# Editing a minibinder against a Nitrosopumilus output domain-containing protein

The target is an output domain-containing protein from Nitrosopumilus.

Target sequence: MSESYDEYRELVAVAVEHALLVMGKLEFHKIQSVLHERYGITTANSLDNPEYLKNILRDYFGNSYQDILDTIYQVIDDKKDVKVIKDFLYVMGT

Starting binder: NARSEMKYSLAREAVALYRELDYVEEREEEEEEEGGEGGEELEAMEAALEAAIAEVQAMLKELN

This is the structural model for those sequences.
């Protein structure tokens, strides 16, 4: 049970980190800095903190936020039906 | 499902390659400050990492 959650946490963290690095190295580091300063978290904590992540990414990326979401969706792929991941994606998309 | 596992593995590889590139770039800055002779080797490593990242991203795009 806890191993499955840790696997999902890693999947979501990789998906988010990859999507940010596709945007750019400076963007990735800026988002990590803001997450840490504002909420005391990193992209590794993404699964547990969708509201914080969404707020920062929307504020920083504006119209490009959807591109980040699309990239995240691509990595998550068929795991989008897993309950905890589905809930995460719902928050991110609203 | 093999496709989804490959997509995750490629995304994970891309993140790891970006982290290695950060390390190489830090070493290049140190070499420039010290006037070291290893700069040419580090530039070759950087180019190889950038090429590997581009290849991984192309593979991911192909799977989508």
């Amino acid at each position: 049970m806890s191993e499955s959650y840790d696997e999902y946490r890693e999947l979501v963290a990789v998906a988010v980190e990859h999507a940010l690095l596709v945007m750019g190295k400076l963007e990735f580091h800026k988002i990590q800095s803001v997450l840490h300063e504002r909420y005391g978290i990193t992209t590794a904590n993404s699964l547990d903190n969708p509201e914080y992540l969404k707020n920062i990414l929307r504020d920083y990326f504006g119209n490009s936020y959807q591109d980040i979401l699309d990239t995240i969706y691509q990595v998550i792929d068929d795991k989008k039906d897993v309950k905890v991941i589905k809930d995460f994606l719902y928050v991110m998309g609203t | 499902n093999a496709r989804s596992e490959m997509k995750y593995s490629l995304a994970r590889e891309a993140v790891a390659l970006y982290r290695e590139l950060d390390y190489v770039e830090e070493r290049e800055e140190e070499e420039e400050e010290e006037g070291g002779e290893g700069g040419e080797e580090l530039e070759a490593m950087e180019a190889a990492l950038e090429a590997a990242i581009a290849e991984v991203q192309a593979m991911l795009k192909e799977l989508n």

Every structure and outcome here reflects a computer model's view of the interface, not a laboratory measurement.

## Design 1: V15T and Y18V

Problem: Would a binder with V15T and Y18V outcompete the running best, here the starting design, for the target?

Solution: No, it is predicted to lose by a wide margin. In the binder's first helix, V15 packs against target E17, H18 and L21, while the more polar T15 only grazes E17 and L21. Binder V18 keeps the tyrosine's contact with target L21 and adds K25. The loosened packing at 15 is a plausible cause, though this pair cannot separate the edits.

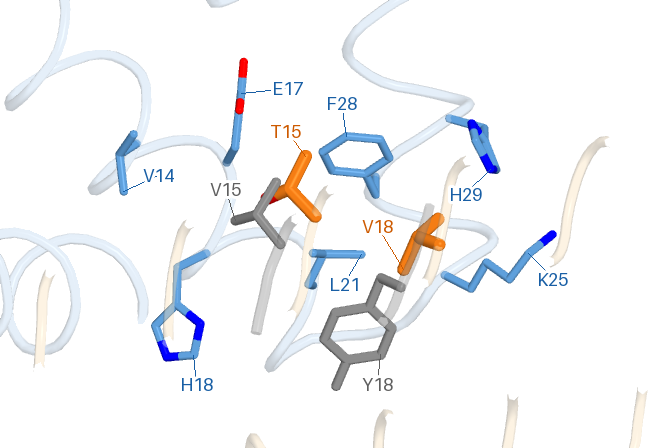
V15T and Y18V near target E17, H18, L21 and K25, with old side chains gray, new ones orange and target residues blue. Dashes in these pictures mark polar contacts in a single prediction; only those that persist from model to model count as bonds in the text.

## Design 2: Y8V and R12E

Problem: Were the binder to carry Y8V and R12E, how would it fare against the running best?

Solution: Likely worse. Binder Y8 hydrogen-bonds to target E10 and lies against L11 and V14, but valine reaches only L11. Binder E12 still touches target V14, yet replaces arginine's salt bridge to E10 with a like charge. Both links to target E10 disappear, and either edit could contribute.

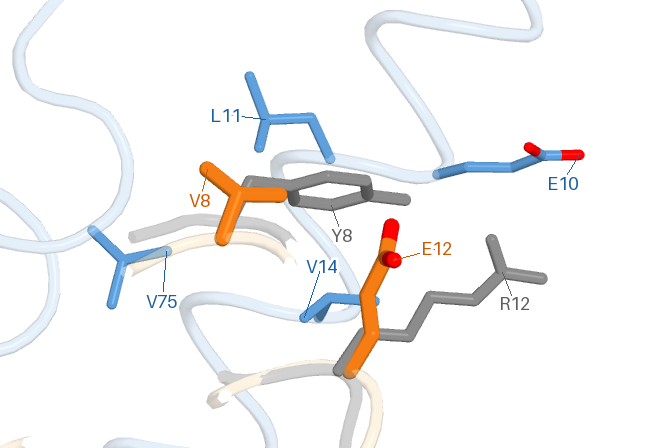
Y8V and R12E beside target E10, L11 and V14.

## Design 3: V15T

Problem: True or false: compared with the running best, V15T alone changes predicted binding very little.

Solution: False; predicted binding deteriorates sharply. Of valine's target partners E17, H18 and L21, threonine keeps only E17, and binder Q57 loses its hydrogen bond to target H18. Threonine has nearly valine's shape, with a hydroxyl in place of a methyl, so this spot appears to need a nonpolar surface. This edit alone could account for the loss in design 1.

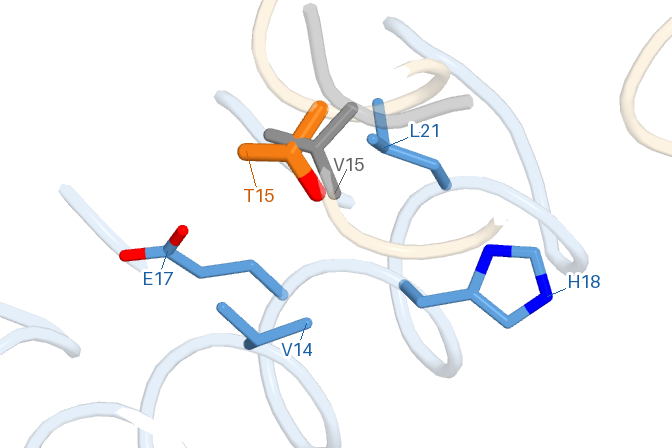
V15T among target V14, E17, H18 and L21.

## Design 4: S4Y and R12Y

Problem: Label the variant with S4Y and R12Y as a predicted gain, loss or neutral change in binding.

Solution: Loss. Near the start of the first helix, binder S4 hydrogen-bonds to D77 and D78 in a target loop. Tyrosine gives up those bonds and rests against target L11, D78 and K79. Binder Y12 keeps target V14 but cannot form the salt bridge to E10. The added aromatic packing apparently fails to repay the lost polar links.

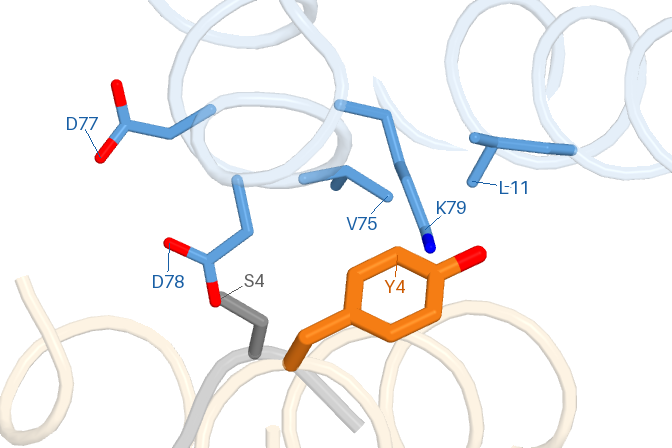
S4Y beside target L11, D77, D78 and K79.

## Design 5: Y8E

Problem: Is the Y8E variant predicted to bind more tightly or more loosely than the running best?

Solution: More loosely. Binder E8 touches target L11 but loses tyrosine's hydrogen bond to E10 and its contact with V14. It gains nothing in return, and its negative charge is probably unwelcome near target E10.

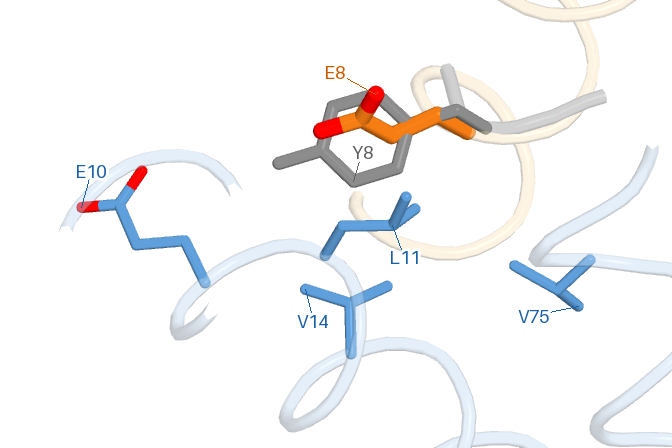
Y8E near target E10, L11, V14 and V75.

## Design 6: Y8V and V15A

Problem: Relative to the running best, would Y8V with V15A be expected to raise or lower binding?

Solution: Lower it greatly, most likely. The variant has no reliable modelled placement on the target, so its contacts cannot be read. Both edits shrink binder side chains, one that meets target E10, L11 and V14 and one that meets E17, H18 and L21. Together they may remove too much packing.

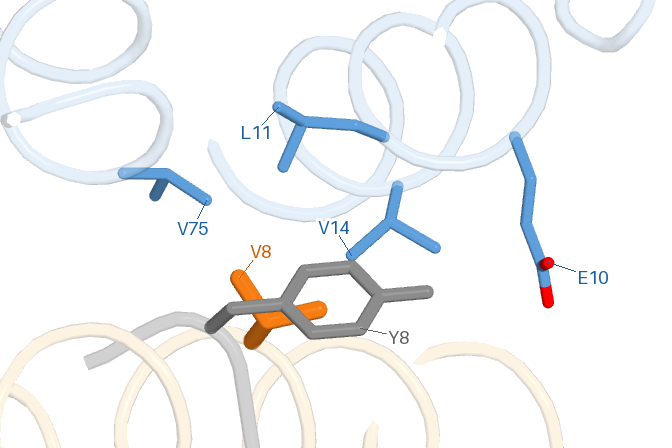
Y8V with target E10, L11, V14 and V75.

## Design 7: N1S and Y8Q

Problem: Would a binder with N1S and Y8Q outcompete the running best?

Solution: Yes, plausibly it would. Binder Q8 gives up target E10 and V14, keeps L11, adds V75 and hydrogen-bonds to the backbone of V75 and I76. Glutamine's neutral amide can both donate and accept hydrogen bonds, which suits exposed backbone. At the binder's tip, S1 uses its own backbone to bond to target D78, the same partner N1 has.

Elsewhere, binder Y18 gains a hydrogen bond to target H29, while binder Q57 loses its bond to target H18, so that bond seems dispensable. The new backbone bonds are an appealing explanation, but neither edit is tested alone. Both carry forward in the new running best.

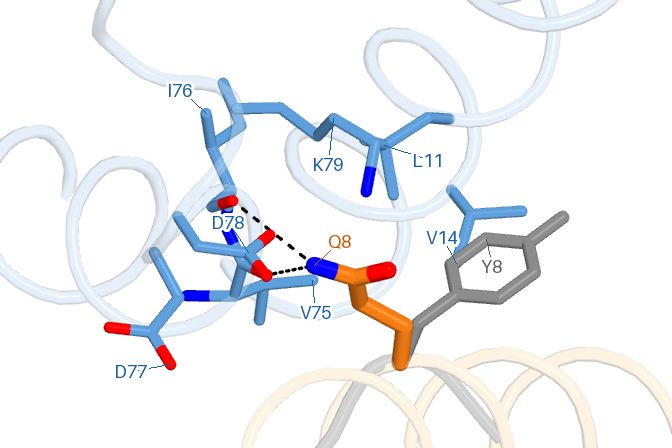
Y8Q beside target L11, V75 and I76.

## Design 8: E25Y

Problem: Were the binder to carry E25Y, how would it fare against the running best?

Solution: Likely on par with it. Binder E25 forms a salt bridge with target K25, and tyrosine substitutes a hydrogen bond to the same lysine. A neutral polar partner seems sufficient here. The edit is not kept.

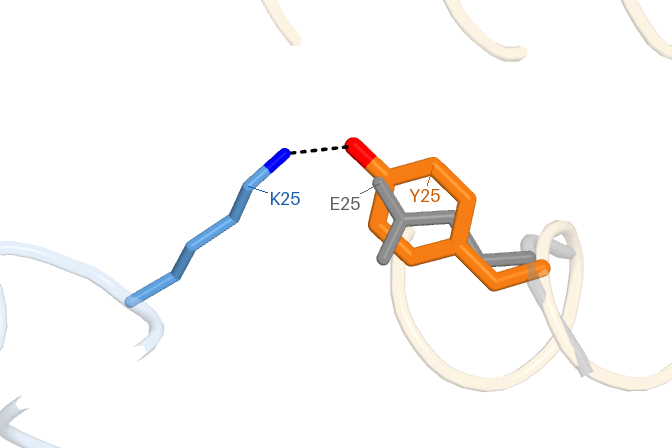
E25Y next to target K25.

## Design 9: S4H and Q8W

Problem: True or false: compared with the running best, S4H with Q8W changes predicted binding very little.

Solution: False; predicted binding falls steeply, and the model finds no dependable arrangement for the complex. In the running best, binder S4 sits against target D77 and D78, and binder Q8 bonds to the nearby backbone. Two rings may crowd this region, and tryptophan cannot copy glutamine's amide, but their separate effects are unknown.

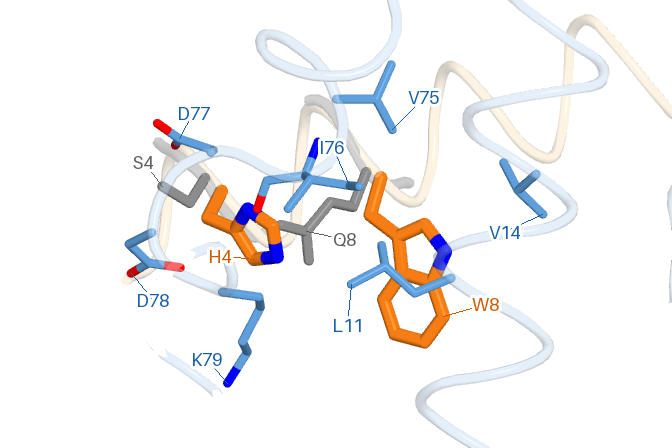
S4H and Q8W with target L11, V75, I76, D77 and D78.

## Design 10: K7Y and D22Y

Problem: Label the variant with K7Y and D22Y as a predicted gain, loss or neutral change.

Solution: A large loss. Binder K7 makes a salt bridge with target D77 and a hydrogen bond to the backbone of Q74, whereas Y7 merely leans on Q74 and V75. Farther along the helix, binder Y22 trades aspartate's hydrogen bond to target H29 for packing. Binder L60 also leaves target H18. As in design 4, rings seem poor substitutes for polar links, though either edit may dominate.

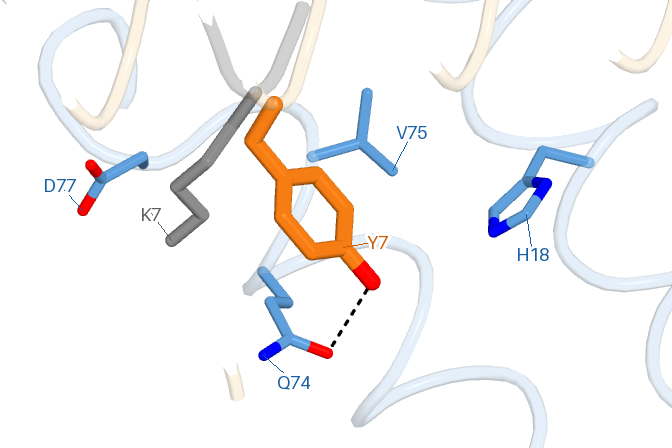
K7Y beside target Q74, V75 and D77.

## Design 11: E50Q

Problem: Is the E50Q variant predicted to bind more tightly or more loosely than the running best?

Solution: Neither; it should bind about as well. From the binder's second helix, E50 forms a salt bridge with target K25, while neutral Q50 has no lasting target contact. That bridge seems to add little, perhaps because binder E25 also pairs with the lysine. The running best keeps E50.

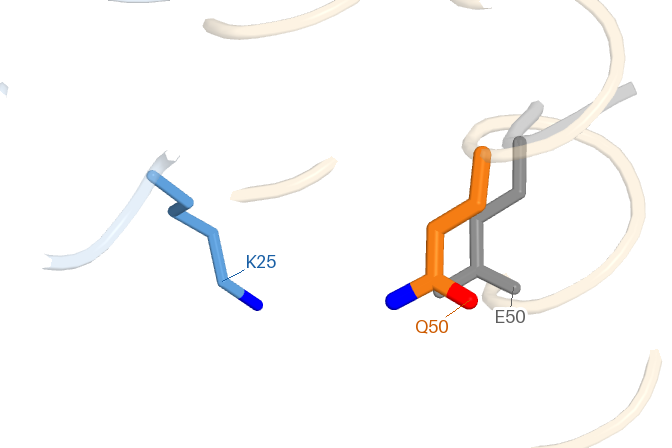
E50Q near target K25.

## Design 12: R12E and V15S

Problem: Relative to the running best, would R12E with V15S be expected to raise or lower binding?

Solution: Lower it, most likely by a lot. No trustworthy pose emerges. The edits reverse the binder charge facing target E10 and put a small polar residue where valine meets target E17, H18 and L21. This fits the earlier losses at both positions without showing which matters more.

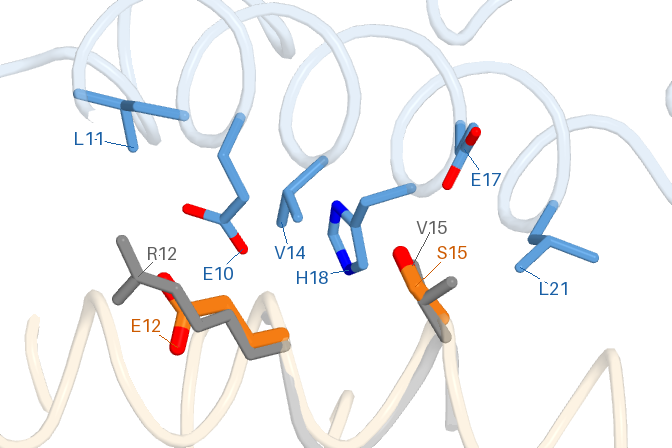
R12E and V15S laid onto the earlier design's pose, with target E10, V14, E17, H18 and L21.

## Design 13: S4N and L21W

Problem: Would a binder with S4N and L21W outcompete the running best?

Solution: No, it is predicted to fall far behind. Binder N4 still touches target D77, but its hydrogen bond moves from D77 to D78. Binder W21 presses on target K25, which the leucine only brushes. Meanwhile, binder Q8 loses its bond to the backbone of target I76, and binder E50 loses its salt bridge. The larger side chains may shift the binder, though these modest contact changes do not fully explain so large a drop.

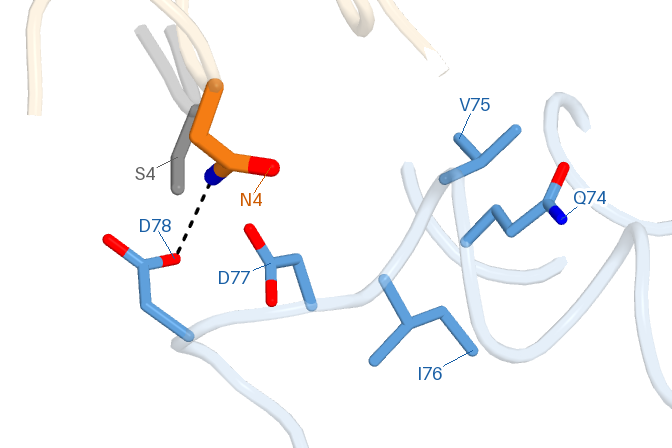
S4N beside target I76, D77 and D78.

## Design 14: A11G

Problem: Were the binder to carry A11G, how would it fare against the running best?

Solution: Likely far worse. Binder A11 nestles against target H18 and V75, and with glycine the model cannot place the binder with confidence. Removing that methyl probably leaves a gap between two target helices, and glycine's flexibility may also weaken the binder's own helix.

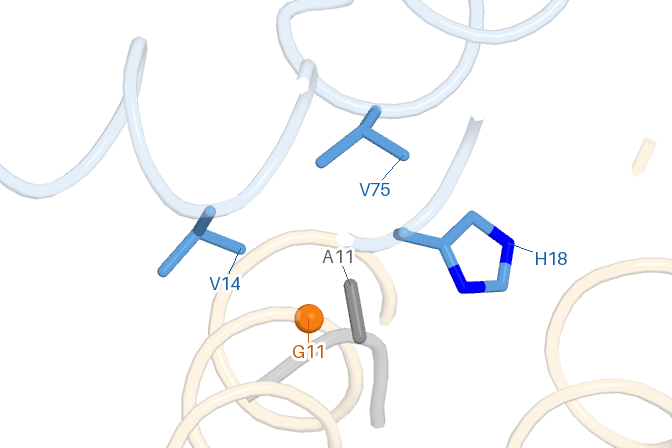
A11G among target V14, H18 and V75.

## Design 15: A14F

Problem: True or false: compared with the running best, A14F changes predicted binding very little.

Solution: False; predicted binding improves. In the first helix, binder A14 hardly reaches target H18, while phenylalanine packs against H18, L21 and V22. The ring appears to cover a largely nonpolar patch that alanine leaves open. The gain comes even though binder Y18 loses its contacts with target F28 and H29. F14 joins S1 and Q8 in the new running best.

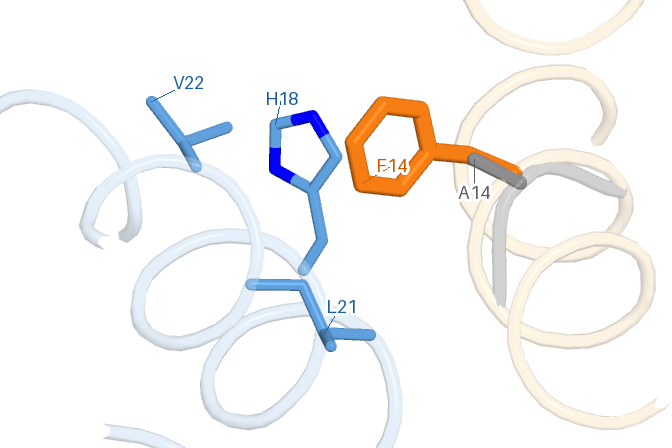
A14F with target H18, L21 and V22.

## Design 16: E25Q and G39L

Problem: Label the variant with E25Q and G39L as a predicted gain, loss or neutral change.

Solution: Neutral. Binder Q25 turns the salt bridge with target K25 into a hydrogen bond, much as tyrosine does in design 8, and binder D22 now touches that lysine too. Position 39, in the binder's second helix, has no steady target contact as glycine or leucine. Neither edit is kept.

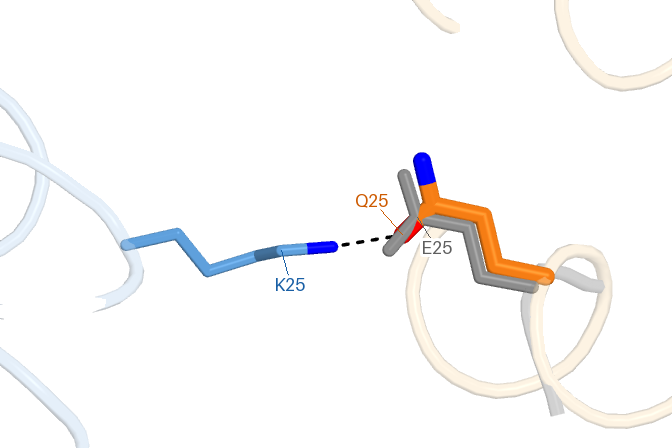
E25Q next to target K25.

## Design 17: Y18K and R19K

Problem: Is the variant with Y18K and R19K predicted to bind more tightly or more loosely than the running best?

Solution: Neither; it looks about equal. Binder K18 keeps tyrosine's contact with target L21, presumably through its hydrocarbon stem, but loses K25. Binder K19 preserves arginine's salt bridge with target E17 and adds contact with F28. Binder V15 gains target L21 while binder L60 leaves H18. The main chemistry seems preserved, and the running best stands.

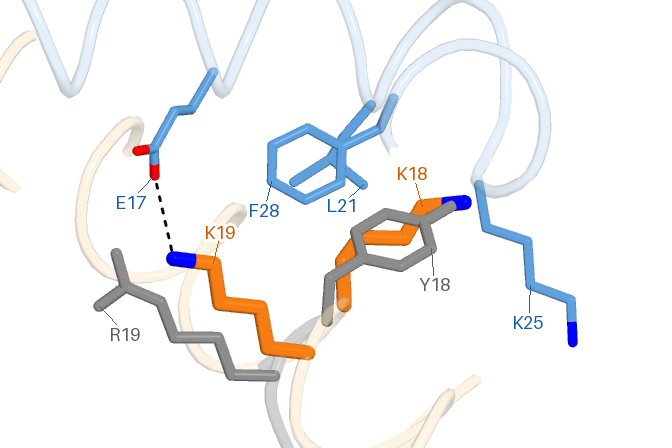
Y18K and R19K near target E17, L21, K25 and F28.

## Design 18: K7R and R19E

Problem: Relative to the running best, would K7R with R19E be expected to raise or lower binding?

Solution: Lower it, most likely. Binder R7 keeps the salt bridge with target D77 and touches V75, but loses lysine's bond to the backbone of Q74. Binder N64 also stops packing against Q74. Binder E19 loses the salt bridge with target E17 and finds no steady partner. Repulsion between these glutamates is plausible, but K7R may share responsibility.

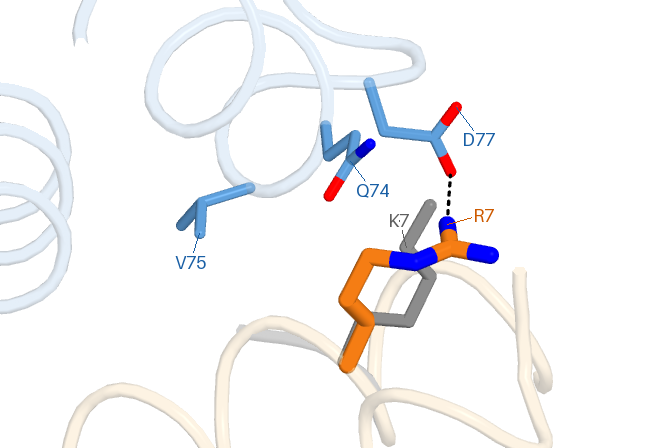
K7R beside target Q74, V75 and D77.

## Design 19: E31A

Problem: Would the E31A variant outcompete the running best?

Solution: Plausibly not; they look evenly matched. Position 31 lies late in the binder's first helix and makes no persistent target contact as glutamate or alanine, so the interface probably has little use for its charge. The edit is not kept.

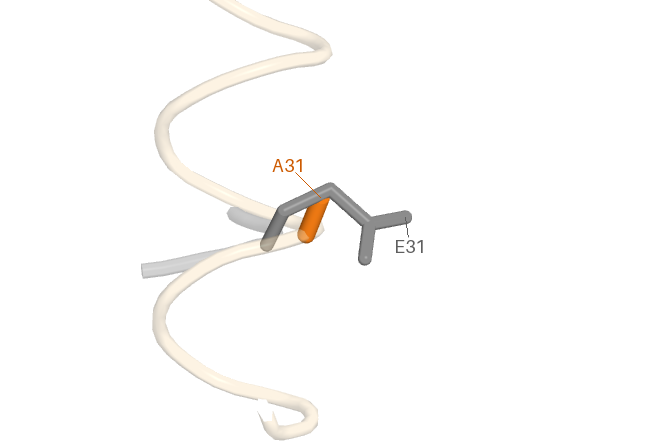
E31A, with no target residue close enough to be drawn.

## The overall best design

Design 15 is the best overall, carrying N1S, Y8Q and A14F. It is predicted to bind far better than the starting design, with a confidently modelled interface.

Final binder: SARSEMKQSLAREFVALYRELDYVEEREEEEEEEGGEGGEELEAMEAALEAAIAEVQAMLKELN

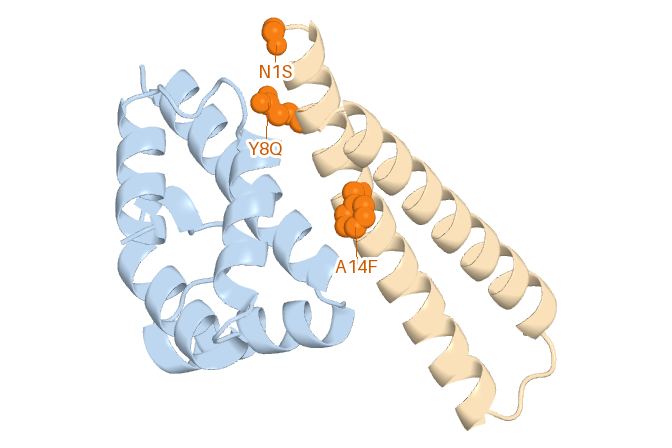
The whole final complex, with the target pale blue, the binder pale orange and side chains that differ from the start as orange spheres.

## What this target wants from a binder

The predictions favor a first helix with a nonpolar center around target H18. Binder A11 fits against target H18 and V75, F14 covers H18, L21 and V22, and V15 meets E17 and H18. Single edits support all three, and argue against glycine at 11 or threonine at 15.

Around target Q74 to D78, the predictions favor polar partners: a small serine at binder position 4, lysine at 7 and glutamine's neutral amide at 8. They also favor positive charges at binder 12 and 19, facing target E10 and E17. This evidence comes mostly from paired edits and is less certain. Binder 18, 25, 31, 39 and 50 look more forgiving.

The changes to avoid, on these predictions, are acids facing the target's glutamates, smaller or more polar residues in the center, and bulky rings that displace hydrogen bonds or salt bridges at the target's acidic loop.